The target is a VWFA domain-containing protein: MGMPMLDLTKALELNLEKAQIFTPITMAVKLAVDKSGSMDDEFRCGWVQDTLDLFLAAAMKFDDDGKMEIGFFNTSFKRTPDMTVADAHTYIRKHGISAGGGTNFADAIKSLKGSNKGGFFSFGKKQTPTYLALITDGANNDQYEFEAQLDSLENTFVQIVAIGNGVDKRYLDRVAAQYDTVEVLYIPNPKAVDQNKFYELLLNEEFKAFATK

The starting design is a 92-residue minibinder: SRNMEIVAIIGNNILLLAVGKDENGELQRYLVFLRLEDGTYYVRDIDMEEDGVFVPLPDDLRRRFAEDFARDFQAYLDEEGIDITVKVELLQ

Structure prediction before any mutation:
């Protein structure tokens, strides 16, 4: 079982201070999680749930409604109920999510992009700043479609979290170089980075530039 | 070099697991947060392992251990012929 939500909130606040981010951030936080067959261990050992809790704390801090849009992908993306603090530590079990299938990224971006704020009709309203985290342990098979979706994004910072040794680092490095609002965090051994240190890595100069513009 | 392991990379930032001495000369594990920019490694943070968990150091120790790491890492890079400067620029 990962850190309590109160401790995650404290860790997030400490790391905002370390990053010298003193202004309030208003930003939607959205999460797409790889559930391809290779992710089975991460689901069973609780790592996925701990990571959901980590991003939920960020959503609670940055988004006024305290909800995180979320879904799981293999060859396609399945949007699941928005995560709230009531789901802390229990989301994966509560919704019966299990690993299987292949790996495509595009549908996750397609499903999660767009404005979270405003009325039913937008009438030209600017999109709310959005932080979209995509967690994967492998190479995607839909590179052309994925890049097309990245091209369509507005006011969105994409954080890819690439775990293990099955990711295509050469490809992902090229994507990060091509899109100035896409960043990749590589963690060869996900157990080597605890939840608190995760925030220190994610709250970097590139994130700050996006979040405080 | 055998006492160092890269545990995370994000952009120009590297989280490094390293082994070094504490105040009493005993070996401890440290997480060192590095940023590589314009031919310079900046030591941005250092935590020491206590009871299986990496924790922040008091400010005076944090600065001292960061300087010790930077000096030793510089010596290592120099011996290996790697032309990269190491400096300390701690996060606040």
């Amino acid at each position: 079982m990962g850190m309590p939500m109160l401790d995650l909130t404290k860790a997030l606040e400490l790391n905002l201070e370390k990053a010298q981010i003193f202004t309030p951030i208003t930003m939607a936080v959205k999460l797409a999680v790889d559930k391809s067959g290779s992710m089975d261990d991460e689901f069973r050992c609780g790592w996925v749930q701990d990571t959901l809790d980590l991003f939920l704390a960020a959503a609670m801090k940055f988004d006024d409604d305290g909800k995180m849009e979320i879904g799981f992908f293999n060859t396609s993306f399945k949007r699941t109920p928005d995560m709230t603090v009531a789901d802390a530590h229990t989301y994966i079990r509560k919704h019966g999510i299990s690993a299987g299938g292949g790996t495509n990224f595009a549908d996750a971006i397609k499903s999660l992009k767009g404005s979270n704020k405003g009325g039913f009709f937008s009438f030209g309203k600017k999109q709310t700043p959005t932080y979209l985290a995509l967690i994967t342990d492998g190479a995607n098979n839909d590179q052309y479609e994925f890049e097309a979706q990245l091209d369509s994004l507005e006011n969105t910072f994409v954080q890819i979290v690439a775990i293990g040794n099955g990711v295509d680092k050469r490809y992902l490095d090229r994507v990060a170089a091509q899109y100035d609002t896409v960043e990749v965090l590589y963690i060869p051994n996900p157990k080597a980075v605890d939840q608190n240190k995760f925030y220190e890595l994610l709250l970097n100069e590139e994130f700050k530039a996006f979040a405080t513009k | 070099s055998r006492n160092m392991e890269i545990v995370a990379i994000i952009g120009n930032n590297i989280l490094l697991l390293a082994v070094g001495k504490d105040e009493n000369g005993e070996l401890q594990r440290y997480l060192v947060f590095l940023r590589l920019e314009d031919g310079t490694y900046y030591v941005r943070d250092i935590d020491m392992e206590e009871d299986g968990v990496f924790v922040p150091l008091p400010d005076d120790l944090r600065r001292r251990f960061a300087e010790d790491f930077a000096r030793d890492f510089q010596a290592y890079l120099d011996e290996e012929g790697i032309d990269i400067t190491v400096k300390v620029e701690l996060l606040q």

Every complex described here is modeled, and every binding outcome is a prediction drawn from those models, not a measurement.

What does I9→S do to the starting design, where I9, on the binder's first strand, rests against target Y186 and shares a backbone hydrogen bond with it?

The mutation is predicted to be beneficial, and this variant becomes the template, the best design so far and the base for further mutations. Serine gives up the packing but keeps the hydrogen bond, while binder L91 gains contact with target E200. The backbone pairing may matter more here than the side-chain contact.

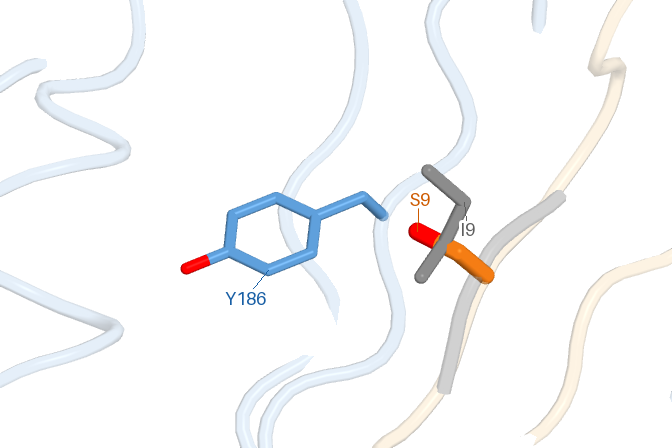
I9→S beside target Y186, with the old side chain in gray, the new one in orange and the target in blue. These views use one predicted model apiece and draw its polar contacts as dashes; a bond that most other predictions lack is treated as absent in the text.

Neighboring binder residue I10 touches E183, V184 and L185 on a target strand and L201 on a target helix. How does I10→V fare?

It is predicted to be deleterious. Valine keeps those partners and adds target N204, while binder L91 and D47 lose their proximity to target E200. Being one carbon shorter, valine probably fills the space less snugly.

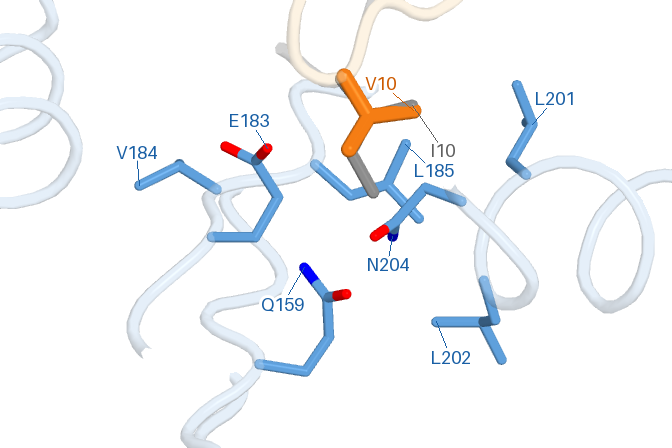
I10→V among target E183, V184, L185, L201 and N204.

What if I10→G removes the side chain that meets target L185 and L201 altogether?

The predicted effect is strongly deleterious. The binder can no longer be placed reliably on the target. Glycine offers no hydrophobic bulk, and its flexibility may also loosen the strand.

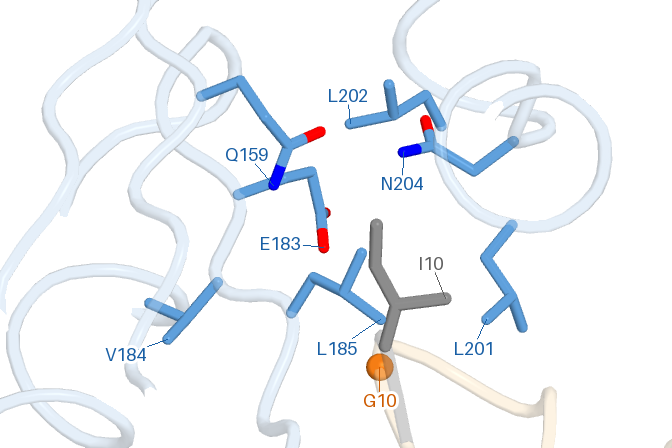
I10→G with target E183, V184, L185 and L201.

On the binder's second strand, L15 leans against K197 and L201 of the target helix. What follows from L15→R?

Arginine is predicted to be highly deleterious, and no dependable complex emerges. A likely reason is that it brings a positive charge next to both a lysine and a nonpolar leucine.

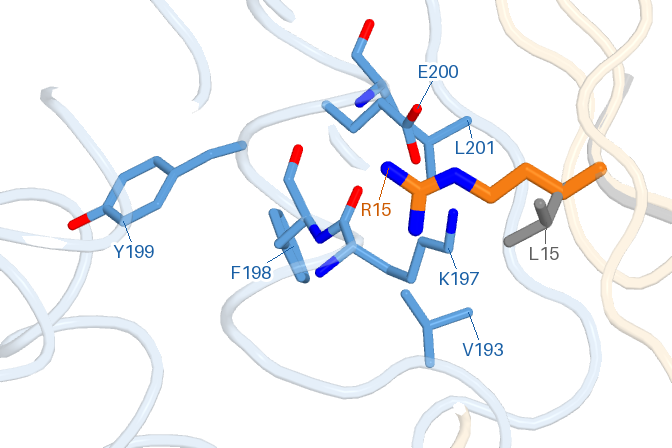
L15→R, overlaid on the template's pose, near target K197, E200 and L201.

How does I10→D turn out, with aspartate replacing the side chain that lies against target E183, V184, L185 and L201?

This mutation is predicted to be severely deleterious, leaving the binder's position uncertain. Burying a carboxylate between leucines would be costly, and target E183 may repel it.

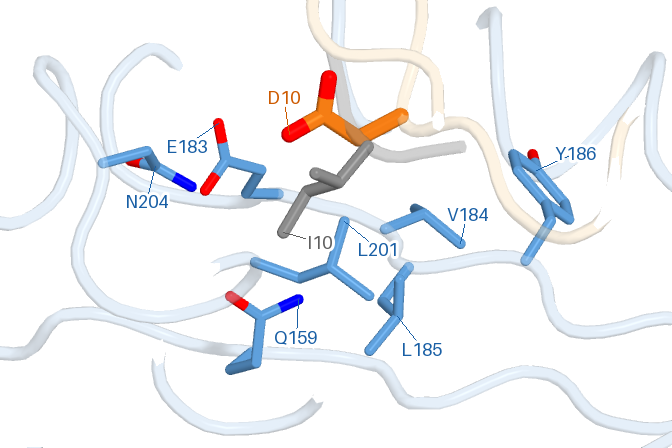
I10→D, superimposed on the template's pose, with target E183, L185 and L201.

What happens when I10→A puts a methyl group where isoleucine meets those same target residues?

A strongly deleterious effect is predicted. The model yields no trustworthy placement, perhaps because alanine is too short to span the target's strand and helix.

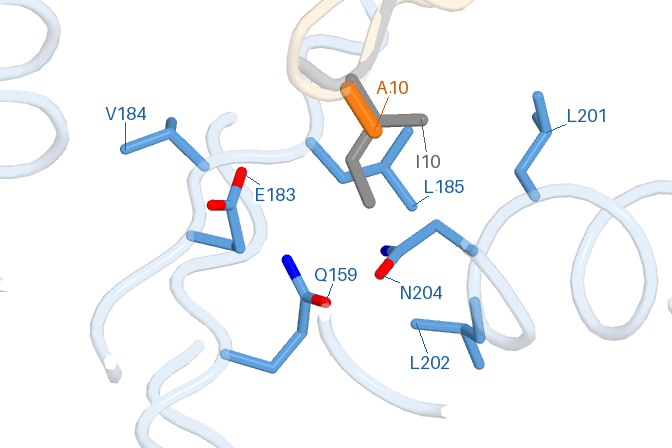
I10→A near target E183, V184, L185 and L201.

Binder I10 has acidic E183 among its target neighbors, along with the leucines. What does a positive charge do there, in I10→R?

It too is predicted to be strongly deleterious, with no convincing bound arrangement. Any attraction to E183 is presumably outweighed by the cost of fitting a long, charged side chain against nonpolar ones.

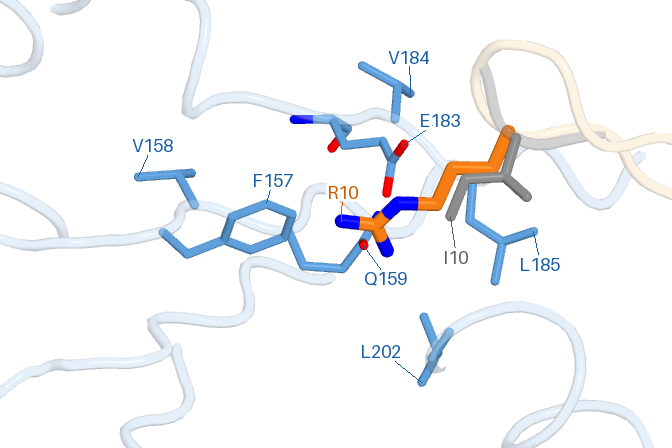
I10→R, overlaid on the template's pose, with target Q159, E183, V184 and L185.

Binder S9 meets target Y186 only through a backbone hydrogen bond. What is the effect of S9→W?

The mutation is predicted to be neutral, so the template keeps serine. Tryptophan preserves the hydrogen bond and lies against target K169, Y186 and P188. These extra contacts apparently bring no net gain.

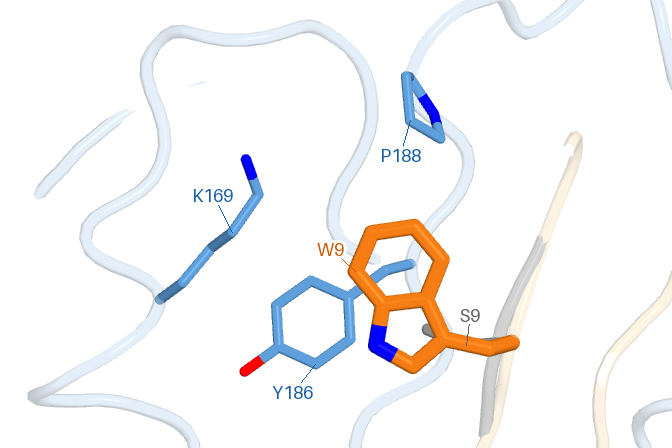
S9→W with target K169, Y186 and P188.

In the template, F33 on the binder's third strand touches target E200. How does F33→M compare?

Methionine is predicted to be beneficial and joins S9 in the template. It keeps E200 and also reaches target L201, although binder I10 loses contact with target V184. A flexible nonpolar chain may follow the helix surface better than a rigid ring.

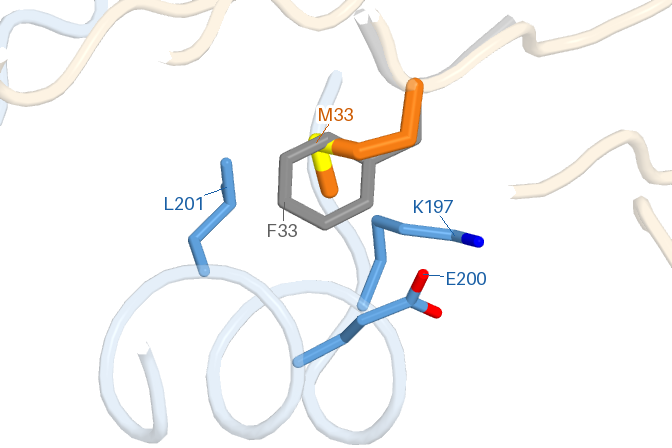
F33→M beside target K197, E200 and L201.

What does S9→Q do at the position whose backbone pairs with target Y186?

The prediction is highly deleterious, and the complex cannot be modeled with confidence. Size alone is an unlikely cause, since tryptophan is tolerated in an earlier trial. The contacts leave this result unexplained.

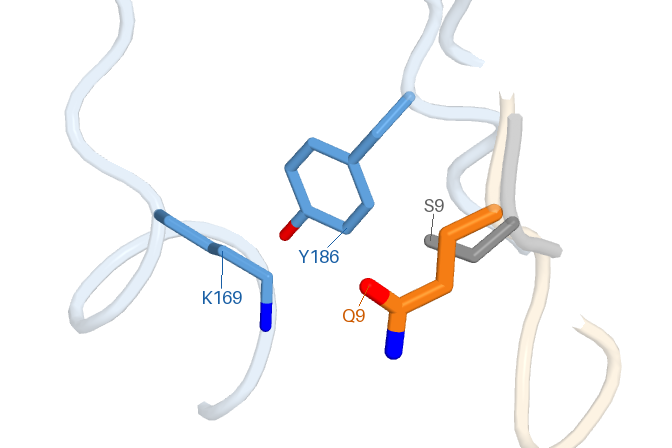
S9→Q near target K169 and Y186.

R35, on the binder's third strand, rests on target E205 and forms salt bridges with both E205 and E206. How does R35→H fare?

Histidine is predicted to be severely deleterious. It holds no lasting contact with the target. Binder R44 also loses its salt bridge to E205 and binder L91 leaves E200, while binder L31 meets target K197. Shorter and mostly uncharged, histidine probably cannot engage the acidic pair.

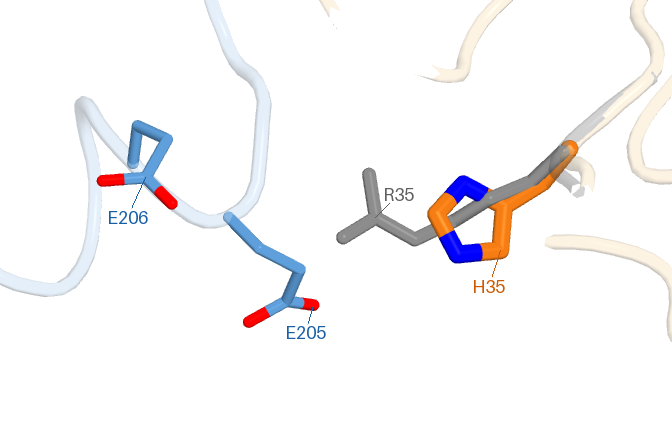
R35→H with target E205 and E206.

Binder I10 now contacts target E183, L185 and L201. What results from I10→S?

This mutation is predicted to be strongly deleterious. Serine hydrogen-bonds to the backbone of target V184 and still touches L185, but not E183 or L201. Binder A8 and L15 also lose L201, and R35 stops packing against target E205. The new hydrogen bond seems a poor exchange for that packing.

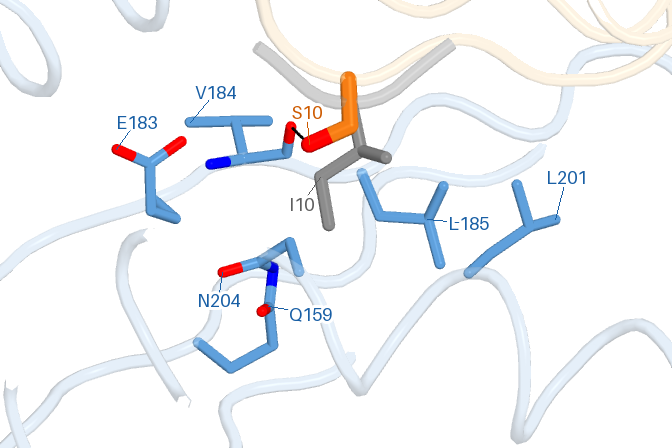
I10→S among target E183, V184, L185 and L201.

A8, on the binder's first strand, sits against target L201. What does A8→E do?

A highly deleterious effect is predicted, with no reliable docking arrangement. Glutamate is probably too large and too polar for this hydrophobic spot.

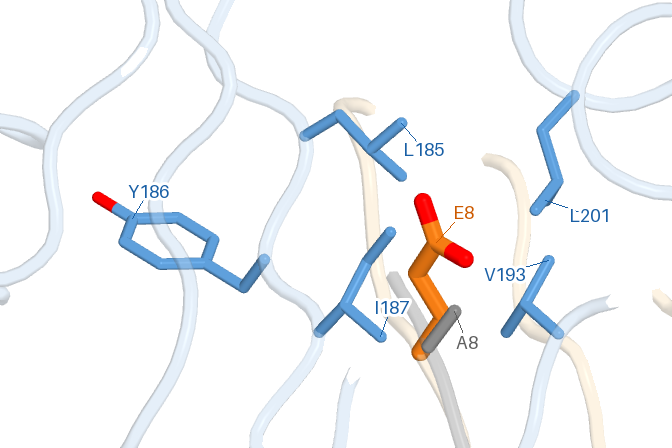
A8→E, superimposed on the template's pose, with target L185, I187, V193 and L201.

N13, on the binder's second strand, only grazes target N204, E205 and E206. How does N13→H turn out?

It is predicted to be severely deleterious. Histidine finds no stable target partner. Binder A8 and I10 lose target L201 and binder M33 loses E200, while I10 gains target V184 and N204 and binder L31 gains K197. The ring may shift how the binder sits against the helix.

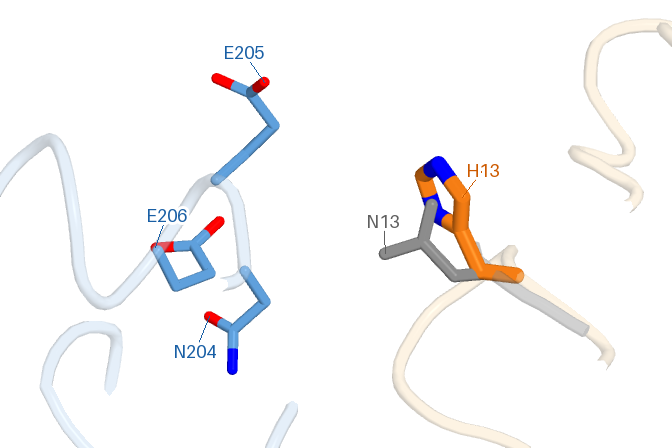
N13→H near target N204, E205 and E206.

V19, also on the binder's second strand, has no persistent contact with the target. What follows from V19→E?

Glutamate is predicted to be beneficial and enters the template. It makes no lasting target contact either, and binder R44 loses its salt bridge to target E205. The contacts do not account for the gain.

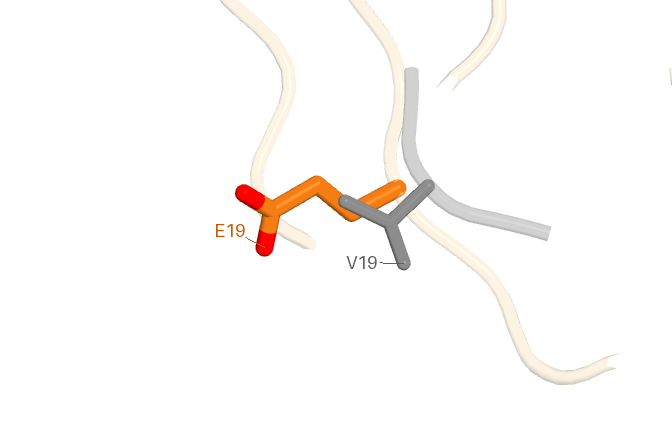
V19→E, with no target residue near enough to be drawn.

What happens when A8→S adds a hydroxyl to the binder methyl group that touches target L201?

Serine is predicted to be strongly deleterious. It hydrogen-bonds to the backbone of target Y186 but leaves L201, and binder V7 loses target A192. As at binder position 10, a polar contact appears unable to replace nonpolar packing.

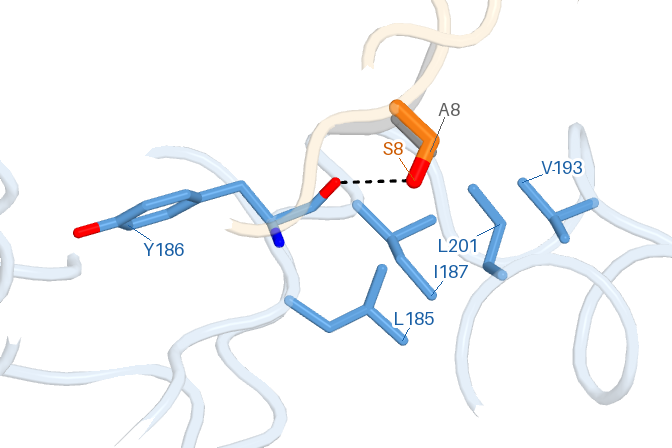
A8→S with target L185, Y186, I187 and L201.

The best design overall carries I9→S, F33→M and V19→E, which together are predicted to be strongly beneficial relative to the start, with a confidently modeled interface. Its sequence is: SRNMEIVASIGNNILLLAEGKDENGELQRYLVMLRLEDGTYYVRDIDMEEDGVFVPLPDDLRRRFAEDFARDFQAYLDEEGIDITVKVELLQ

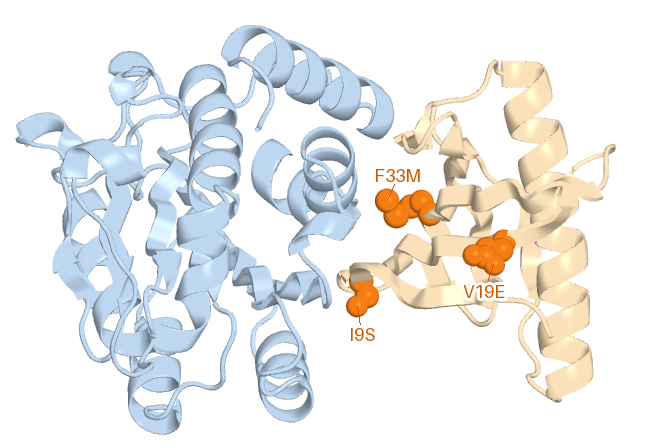
The final complex, with the target in pale blue, the binder in pale orange and the side chains that differ from the start as orange spheres.

The predictions favor a binder that pairs its first strand with the backbone of target Y186 and surrounds target L201 with nonpolar side chains: small alanine at position 8, isoleucine at 10, leucine at 15 and methionine over phenylalanine at 33. At binder position 9, serine and tryptophan do about equally well, isoleucine less well and glutamine poorly. Around this core, the models favor arginine at 35 facing target E205 and E206. They also place binder D45 and D47 against target lysines, though no trial tests those pairs. Glutamate is preferred to valine at 19 for unclear reasons.

The predictions disfavor shrinking binder I10, putting polar or charged groups at 8, 10 or 15, and replacing R35 or N13 with histidine.